Researcher: The target is a phage tail protein: MANITFNVALGRVASLAALPAANDALIAVPIETTGIVADSVMRDYDDLAALLAGASNEQTTMGRKTLTGVTVTVDDTNDRVAVDAADITWTAATGNAISAIVICYDPDTTGGTDADLIPLTKHDFAITPDSSDVTATVADFFRATSAA
The starting minibinder is: MAYYDASGSAKQQRKNAEKILENTEDPEELAALHREFTKAAKAKDKEGMEEINKILKERFGIYLDPEFSQF

Here is the predicted structure of the unmutated complex.
């Protein structure tokens, strides 16, 4: 298992994260260990509904989290753009074990369906909840660095 | 969580992010155009993606490369 960028969003992660829309958000979706598909299969899903209709299962007891503190940094010194956010905490986490977190772009948090959520990146994150708080440390969850 | 480095599209992603961060006129139209681009990408509609790109270039100075929406 590795970290991936989804093929549907491969060239758009930074622009989607930077959009100044009033009600959009980045959403963290925990994915259960049981049934999780290989990265080569997962990266081809075009939206969250398609991903969850496959063999992979959402861990709904922990539930989704809206990312806070999202920043997009254009760094001409290092020839890159980076997307960062605050650490993510699930308080008193319970339910089935997870193996990954998928970061999705939600164009409108006030409505819509999972078919409107665009998966951006998937990150290996393996924990079995035990009623303790779970924190995923975030340090630039996405970078695009120009080749030399 | 560790980052994923998508260097193949990096130059265009940097240019787009710079324009979006400095240009805030019509932010909801920009978001709507990204939404329409996503619909075209999901439908594997390269012609539709390029039509949206004409508007994105003219009005916002950005370009979403269809080669990096893989289909």
């Amino acid at each position: 298992m590795a970290n991936i960028t989804f093929n549907v969003a491969l060239g758009r992660v930074a622009s989607l994260a930077a959009l100044p829309a009033a009600n959009d958000a980045l959403i963290a979706v925990p994915i259960e260990t049981t049934g999780i598909v290989a990265d080569s299969v997962m990266r081809d899903y075009d939206d969250l509904a398609a991903l969850l209709a496959g063999a992979s299962n959402e861990q709904t007891t922990m539930g989704r989290k809206t990312l806070t503190g999202v920043t997009v940094t254009v760094d001409d010194t290092n020839d890159r753009v980076a997307v960062d956010a605050a650490d993510i905490t699930w308080t008193a986490a319970t339910g089935n074990a997870i193996s990954a977190i998928v970061i999705c772009y939600d164009p409108d948090t006030t409505g819509g369906t999972d078919a409107d959520l665009i998966p951006l990146t998937k990150h290996d994150f393996a924990i079995t909840p035990d009623s303790s708080d779970v924190t995923a440390t975030v340090a630039d969850f996405f970078r695009a660095t120009s080749a030399a | 969580m560790a980052y994923y480095d998508a260097s193949g599209s990096a130059k265009q992603q940097r240019k787009n992010a710079e324009k979006i961060l400095e240009n805030t006129e019509d932010p909801e139209e920009l978001a709507a155009l990204h939404r329409e681009f996503t619909k075209a990408a999901k439908a594997k509609d390269k012609e539709g993606m390029e039509e949206i790109n004409k508007i994105l270039k003219e009005r916002f100075g950005i370009y979403l490369d269809p080669e990096f929406s893989q289909f």

Modeller: All structures and binding effects here are model predictions, and experiments might show something different.

Researcher: What does A10L's larger side chain do in the combination A10->L + R14->Q + K42->L?

Modeller: In binder helix 1, A10 rests on target A144 and T145, and R14 forms salt bridges with target D76 and D79. In helix 2, K42 pairs with target D47. The variant comes out far behind in the prediction. It has no reliable placement, so crowding and lost charge pairing are only possible explanations.

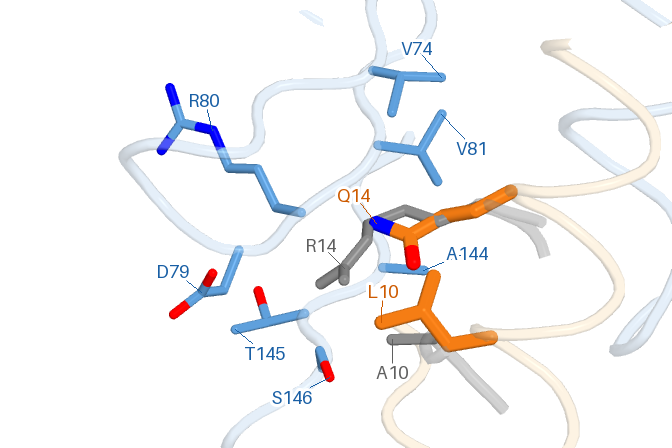
R14->Q and A10->L (old side chains gray, new orange) beside target D79, V81, A144 and T145 (blue). Only one of the repeated predictions is pictured each time, with dashes for its possible hydrogen bonds; only those that persist from model to model count as bonds in the text.

Researcher: And A31->K + Q70->K?

Modeller: Binder A31, in helix 2, grazes target L19 and A21, while loop residue Q70 contacts target N7. The pair is expected to enhance affinity and joins the parent sequence. K31 packs against target L19 and A21 and hydrogen-bonds to the target backbone at A22 and P107. Since K70 makes little contact, K31's longer reach seems the likelier contributor.

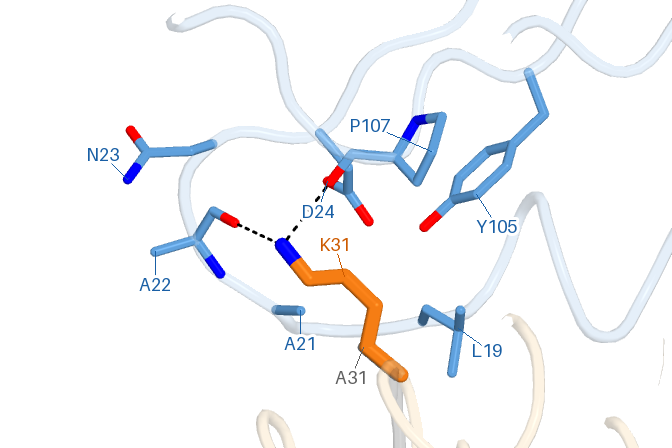
A31->K near target L19, A21, A22 and P107.

Researcher: What about Y4->T + Q13->M + L30->R?

Modeller: Binder Y4 brushes target R143, Q13 hydrogen-bonds to the target backbone around A14, and L30 covers target L19. This round comes out behind in the prediction. T4 gains hydrogen bonds, but M13 loses them and R30 brings charge against a leucine, which may outweigh the gain.

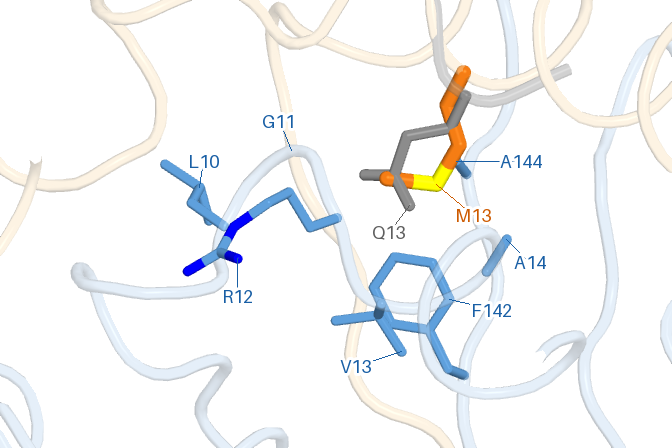
Q13->M near target G11, A14 and F142.

Researcher: How does E18->K + K44->R + L64->Y fare?

Modeller: Binder E18, in helix 1, faces the similarly charged target D76. In the loops, K44 has no steady partner and L64 lies against target R12. The set is predicted to be advantageous and enters the parent sequence. K18 now pairs with target D76, R44 pairs with target D46, and Y64 hydrogen-bonds to target S15. Turning repulsion into attraction plausibly helps, though no substitution is isolated.

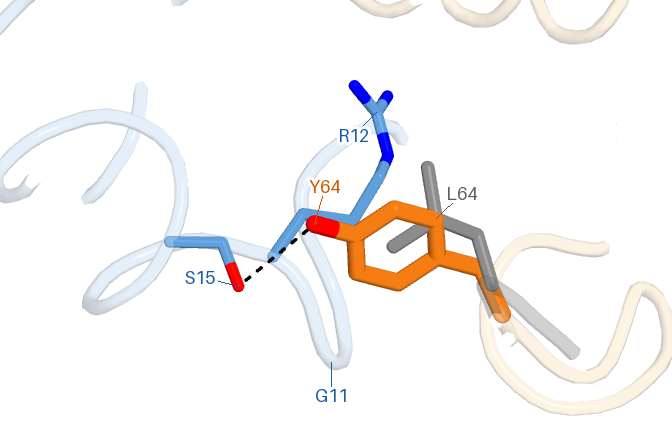
L64->Y beside target G11, R12 and S15.

Researcher: What happens with L21->A + L30->M?

Modeller: Binder L21, in helix 1, touches target A18 and V72, and L30, in helix 2, touches target L19. The change is expected to reduce affinity. M30 keeps its partner, but the alanine appears too short to reach its hydrophobic patch.

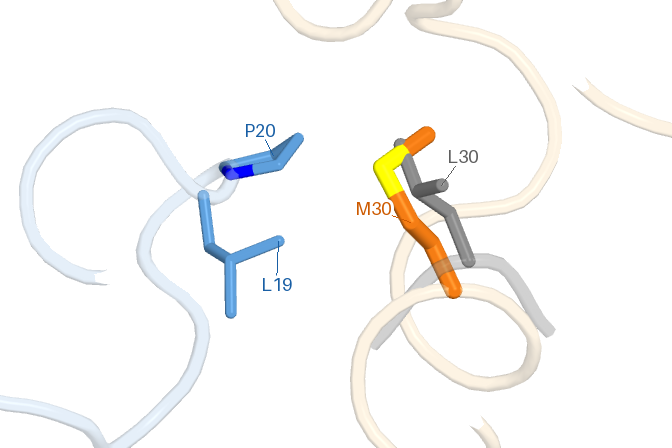
L30->M beside target L19 and P20.

Researcher: And Q13->L + F68->W?

Modeller: Binder Q13 now sits against target G11 and A144, while loop residue F68 skims target N7 and L10. These substitutions are predicted to be damaging. Both new residues contact target G11, and binder A10 loses its packing, suggesting that helix 1 is less well seated.

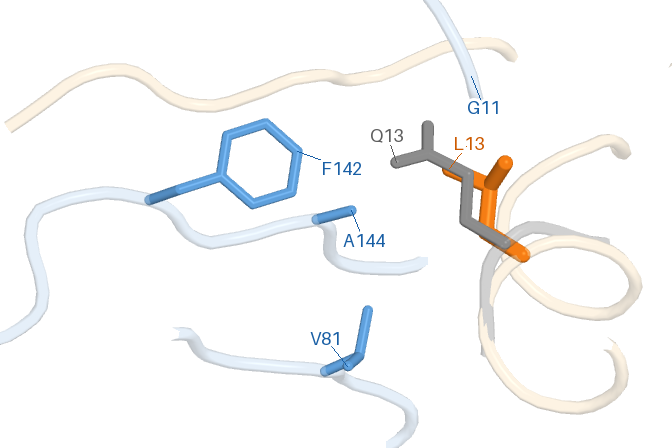
Q13->L near target G11, F142 and A144.

Researcher: What of F37->L + R44->Q?

Modeller: Binder F37, in helix 2, leans on target R12, and R44 pairs with target D46. The variant comes out behind the parent sequence in the prediction. L37 scarcely reaches its partner and Q44 loses the salt bridge, but the contacts don't establish that either loss is responsible.

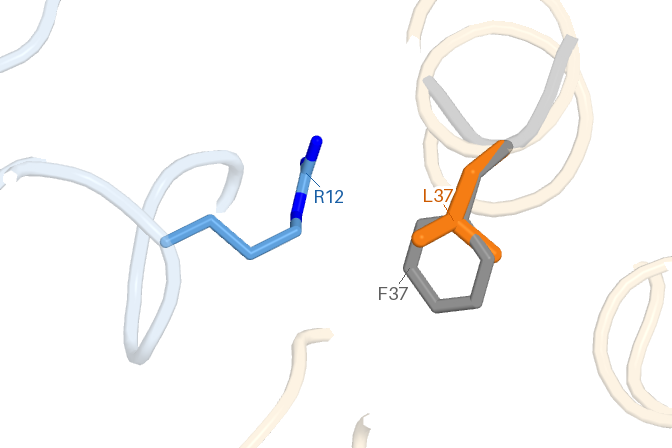
F37->L beside target R12.

Researcher: How about Y3->R + A32->K + T38->N?

Modeller: Binder Y3, in the N-terminal loop, contacts target F142. In helix 2, A32 has no steady partner, while T38 hydrogen-bonds to target R12 and touches target I118. The set is predicted to be neutral and isn't kept. R3 gains packing but approaches the positive target R143, effects that may cancel. K32 stays free, and N38 preserves the hydrogen bond.

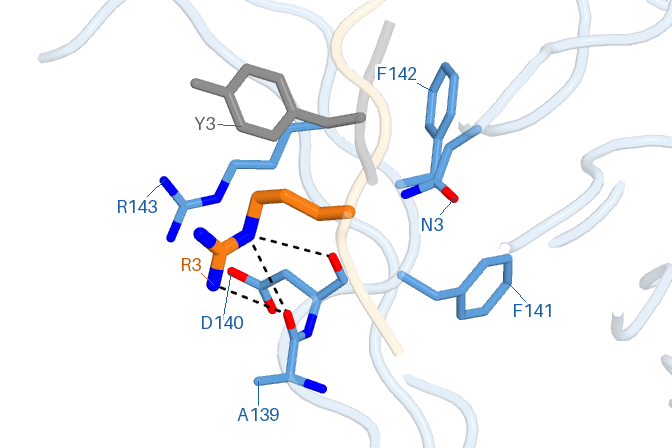
Y3->R near target D140, F141, F142 and R143.

Researcher: What follows from L21->Y + F37->Q + T38->E?

Modeller: Binder L21 covers target A18 and V72, while F37 and T38 both engage target R12. This is predicted to be severely damaging. No dependable bound arrangement emerges, so contacts cannot identify the cause.

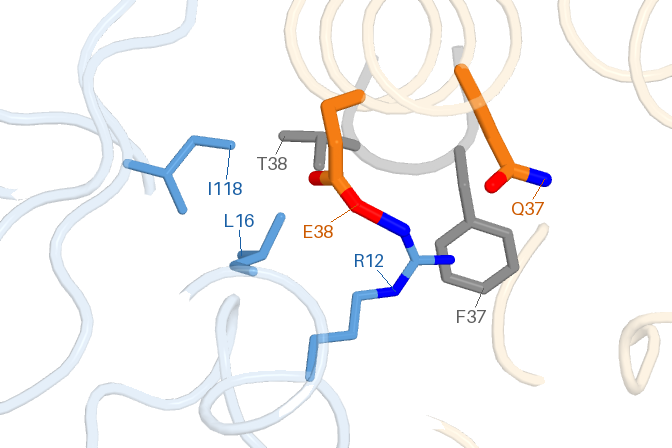
T38->E and F37->Q near target R12, L16 and I118.

Researcher: And A17->Q + K18->I + R35->A?

Modeller: Binder A17, in helix 1, lightly touches the target around V72, K18 pairs with target D76, and R35, in helix 2, rests on target P107. The round is expected to reduce affinity sharply. Q17 presses against target V72, V74 and V81, I18 loses the salt bridge, and A35 loses contact. Binder L21 also disengages, perhaps because glutamine wedges the helix away.

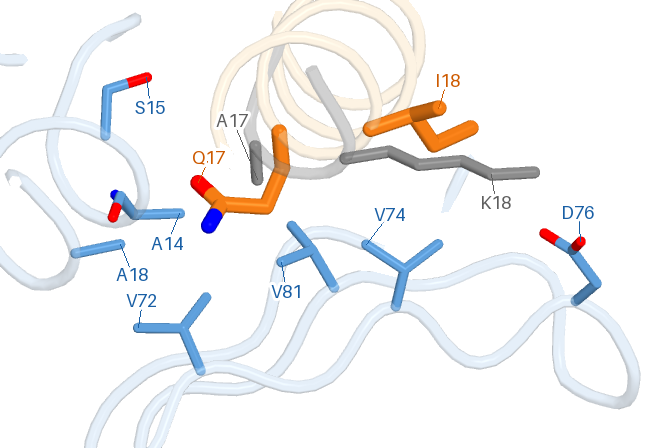
A17->Q and K18->I near target V72, V74, D76 and V81.

Researcher: What does S9->D + F37->A + S69->D do?

Modeller: Binder S9 and S69 graze target G11 and N7 respectively, and F37 lies against target R12. The variant comes out level in the prediction, so the parent sequence stays. D9 has no steady partner, D69 meets target L10, and A37 makes little contact. The ring at 37 therefore looks dispensable, at least in this combination.

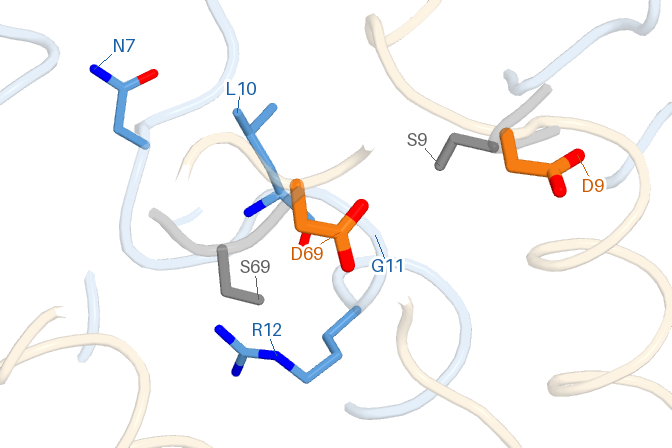
S69->D and S9->D near target N7, L10 and G11.

Researcher: How does Y4->N + R14->M + R44->F compare?

Modeller: Binder Y4 makes only glancing contact near target R143, R14 pairs with target D76 and D79, and R44 with target D46. The set is predicted to be tolerated, without being carried forward. N4 remains peripheral and those salt bridges disappear, but M14 packs along target V74, D79, R80 and V81. A long side chain may matter more there than charge.

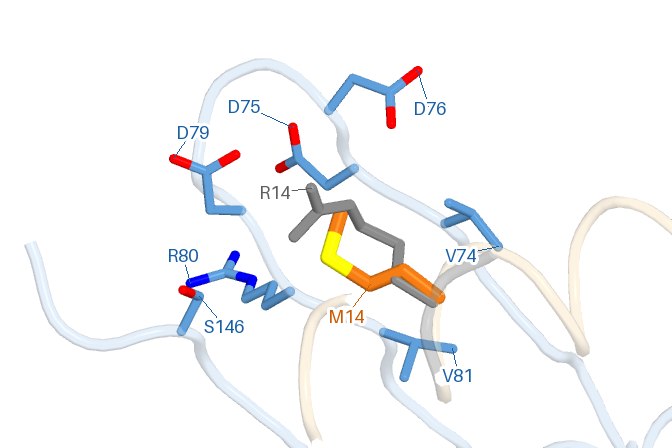
R14->M beside target V74, D76, D79, R80 and V81.

Researcher: And R35->Y + K42->R + F68->V?

Modeller: Binder R35 contacts target P107, K42 pairs with target D47, and F68 brushes target N7 and L10. In the prediction, this comes out behind. Y35 keeps its partner and V68 meets target L10, while R42 trades its salt bridge for packing against target I118. Lysine's shape may suit that site better, despite the shared charge.

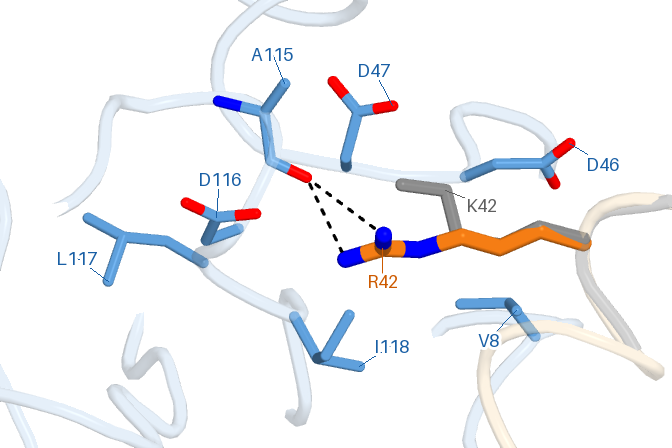
K42->R near target D46, D47, A115 and I118.

Researcher: What about A2->E + H34->Y?

Modeller: Binder A2 touches target N3, and H34, in helix 2, nestles against target L16 and L19. The pair is expected to reduce affinity greatly. E2 makes backbone hydrogen bonds and Y34 adds contacts with target R12 and S15, yet binder K31 loses target P20. The larger ring might displace the helix, though the contacts hardly explain so large a drop.

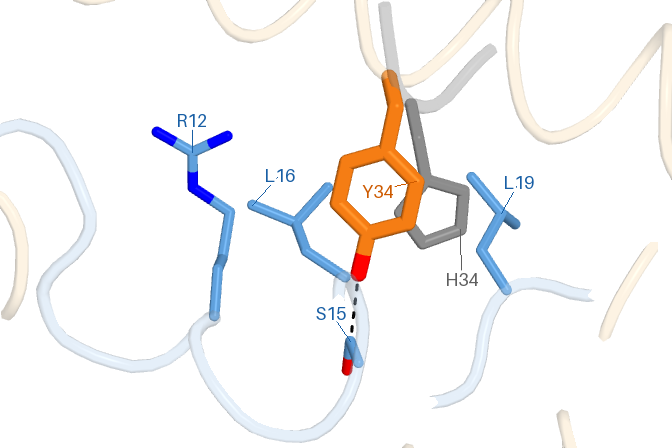
H34->Y among target R12, S15, L16 and L19.

Researcher: What comes of A10->S + K11->Y + L21->W?

Modeller: Along binder helix 1, A10 meets target A144 and T145, K11 skims target S146, and L21 covers target A18 and V72. The combination is predicted to be damaging. Y11 and W21 keep similar contacts, while S10 hydrogen-bonds to target S146 as binder R14 loses that bond. This competition or tryptophan's bulk could be responsible.

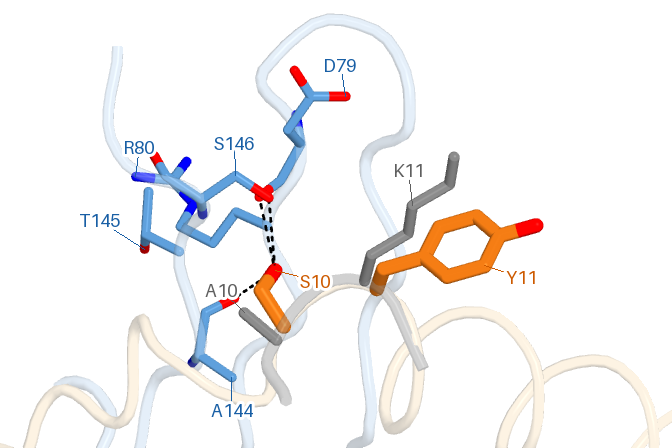
A10->S and K11->Y near target D79, A144, T145 and S146.

Researcher: And Y3->H + Q13->E + T38->S?

Modeller: Binder Y3 touches target F142, Q13 touches target G11 and A144, and T38 bonds to target R12. Expected affinity is about unchanged, and the parent sequence stands. H3 bonds to target T5, S38 keeps its bond, and E13 bonds to the target backbone from G11 to A14. Binder R14 loses hydrogen bonds, possibly offsetting the gains.

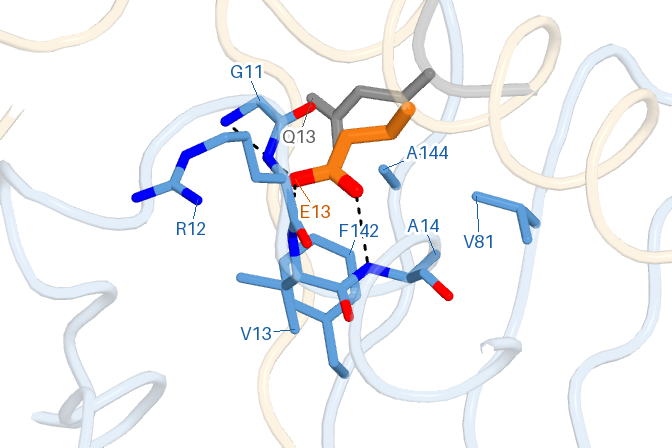
Q13->E beside target G11, R12, V13 and A14.

Researcher: How about I20->H + L30->Y + R35->K?

Modeller: Binder I20, in helix 1, lies across target S15, A18 and L19. L30 also meets target L19, and R35 meets target P107. The prediction puts this variant far behind. H20 retains only target A18, Y30 keeps its partner, and K35 and binder L21 lose theirs. A polar ring probably fits this hydrophobic surface poorly.

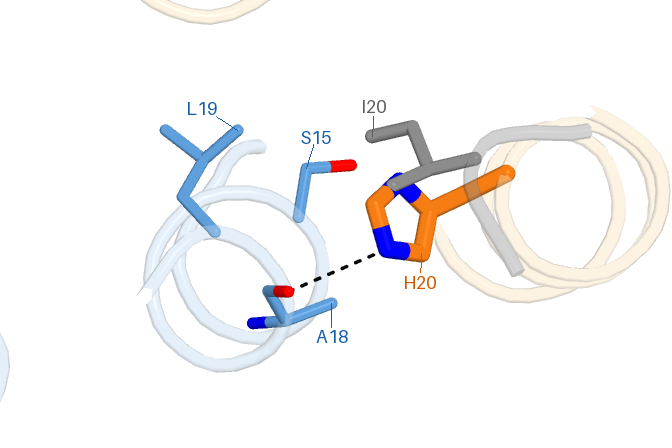
I20->H beside target S15, A18 and L19.

Researcher: What happens with N16->H + K18->E + L21->Y?

Modeller: In binder helix 1, N16 grazes target S15, K18 pairs with target D76, and L21 contacts target A18 and V72. This round is predicted to be highly damaging. H16 and Y21 keep the same partners, but E18 again confronts target D76 with negative charge. Repulsion likely contributes, perhaps alongside tyrosine's bulk.

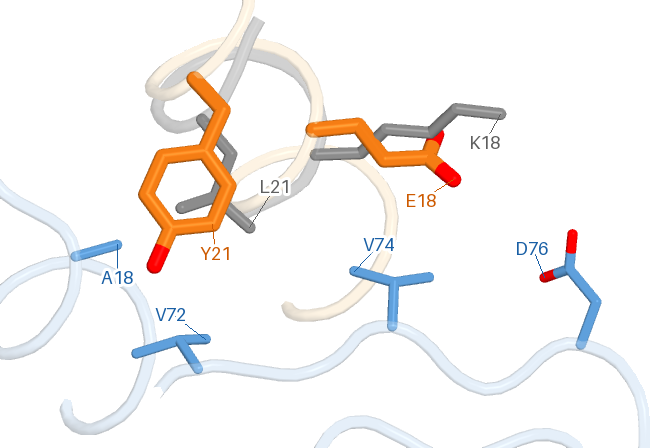
L21->Y and K18->E near target A18, V72, V74 and D76.

Researcher: And L21->M + H34->F?

Modeller: Binder L21 spans target A18 and V72, and H34 sits against target L16 and L19. These substitutions are expected to reduce affinity. M21 loses target A18, while F34 adds contact with target S15. Binder K31 loses target P20, as it does with Y34, hinting that larger rings disturb neighbouring contacts.

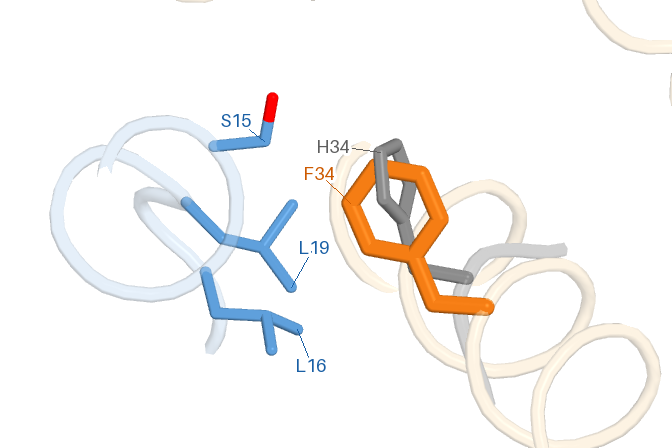
H34->F beside target S15, L16 and L19.

Researcher: Which design is best overall?

Modeller: The one carrying E18->K + A31->K + K44->R + L64->Y + Q70->K comes out far ahead of the start in the prediction, with a confidently modelled interface: MAYYDASGSAKQQRKNAKKILENTEDPEELKALHREFTKAAKARDKEGMEEINKILKERFGIYYDPEFSKF

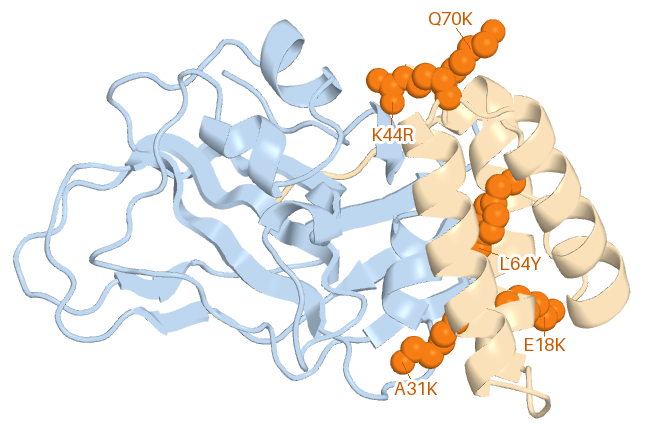
The final complex, with the target pale blue, the binder pale orange and side chains differing from the start as orange spheres.

Researcher: What does this target want from a binder?

Modeller: The predictions favor aliphatic side chains at binder I20, L21 and L30, covering target A18, L19 and V72. Around that patch, they favor binder K18 facing target D76, K31 reaching the target loop from P20 to D24, and K42 facing target D47. They also prefer a small binder residue at 10, histidine at 34, arginine at 35, and tyrosine at 64 beside target S15.

Other binder positions look more flexible: glutamine or glutamate at 13, long arginine or methionine at 14, and a small, neutral hydrogen-bonding residue at 38. The ring at 37 and the salt bridge from 44 can each be spared in some combinations.

The predictions discourage an acid at binder position 18, a polar ring at 20, shrinking or aromatic substitutions at 21, hydrophobic replacements at 13, and larger rings at 34. Because every round combines substitutions, each of these preferences remains an inference.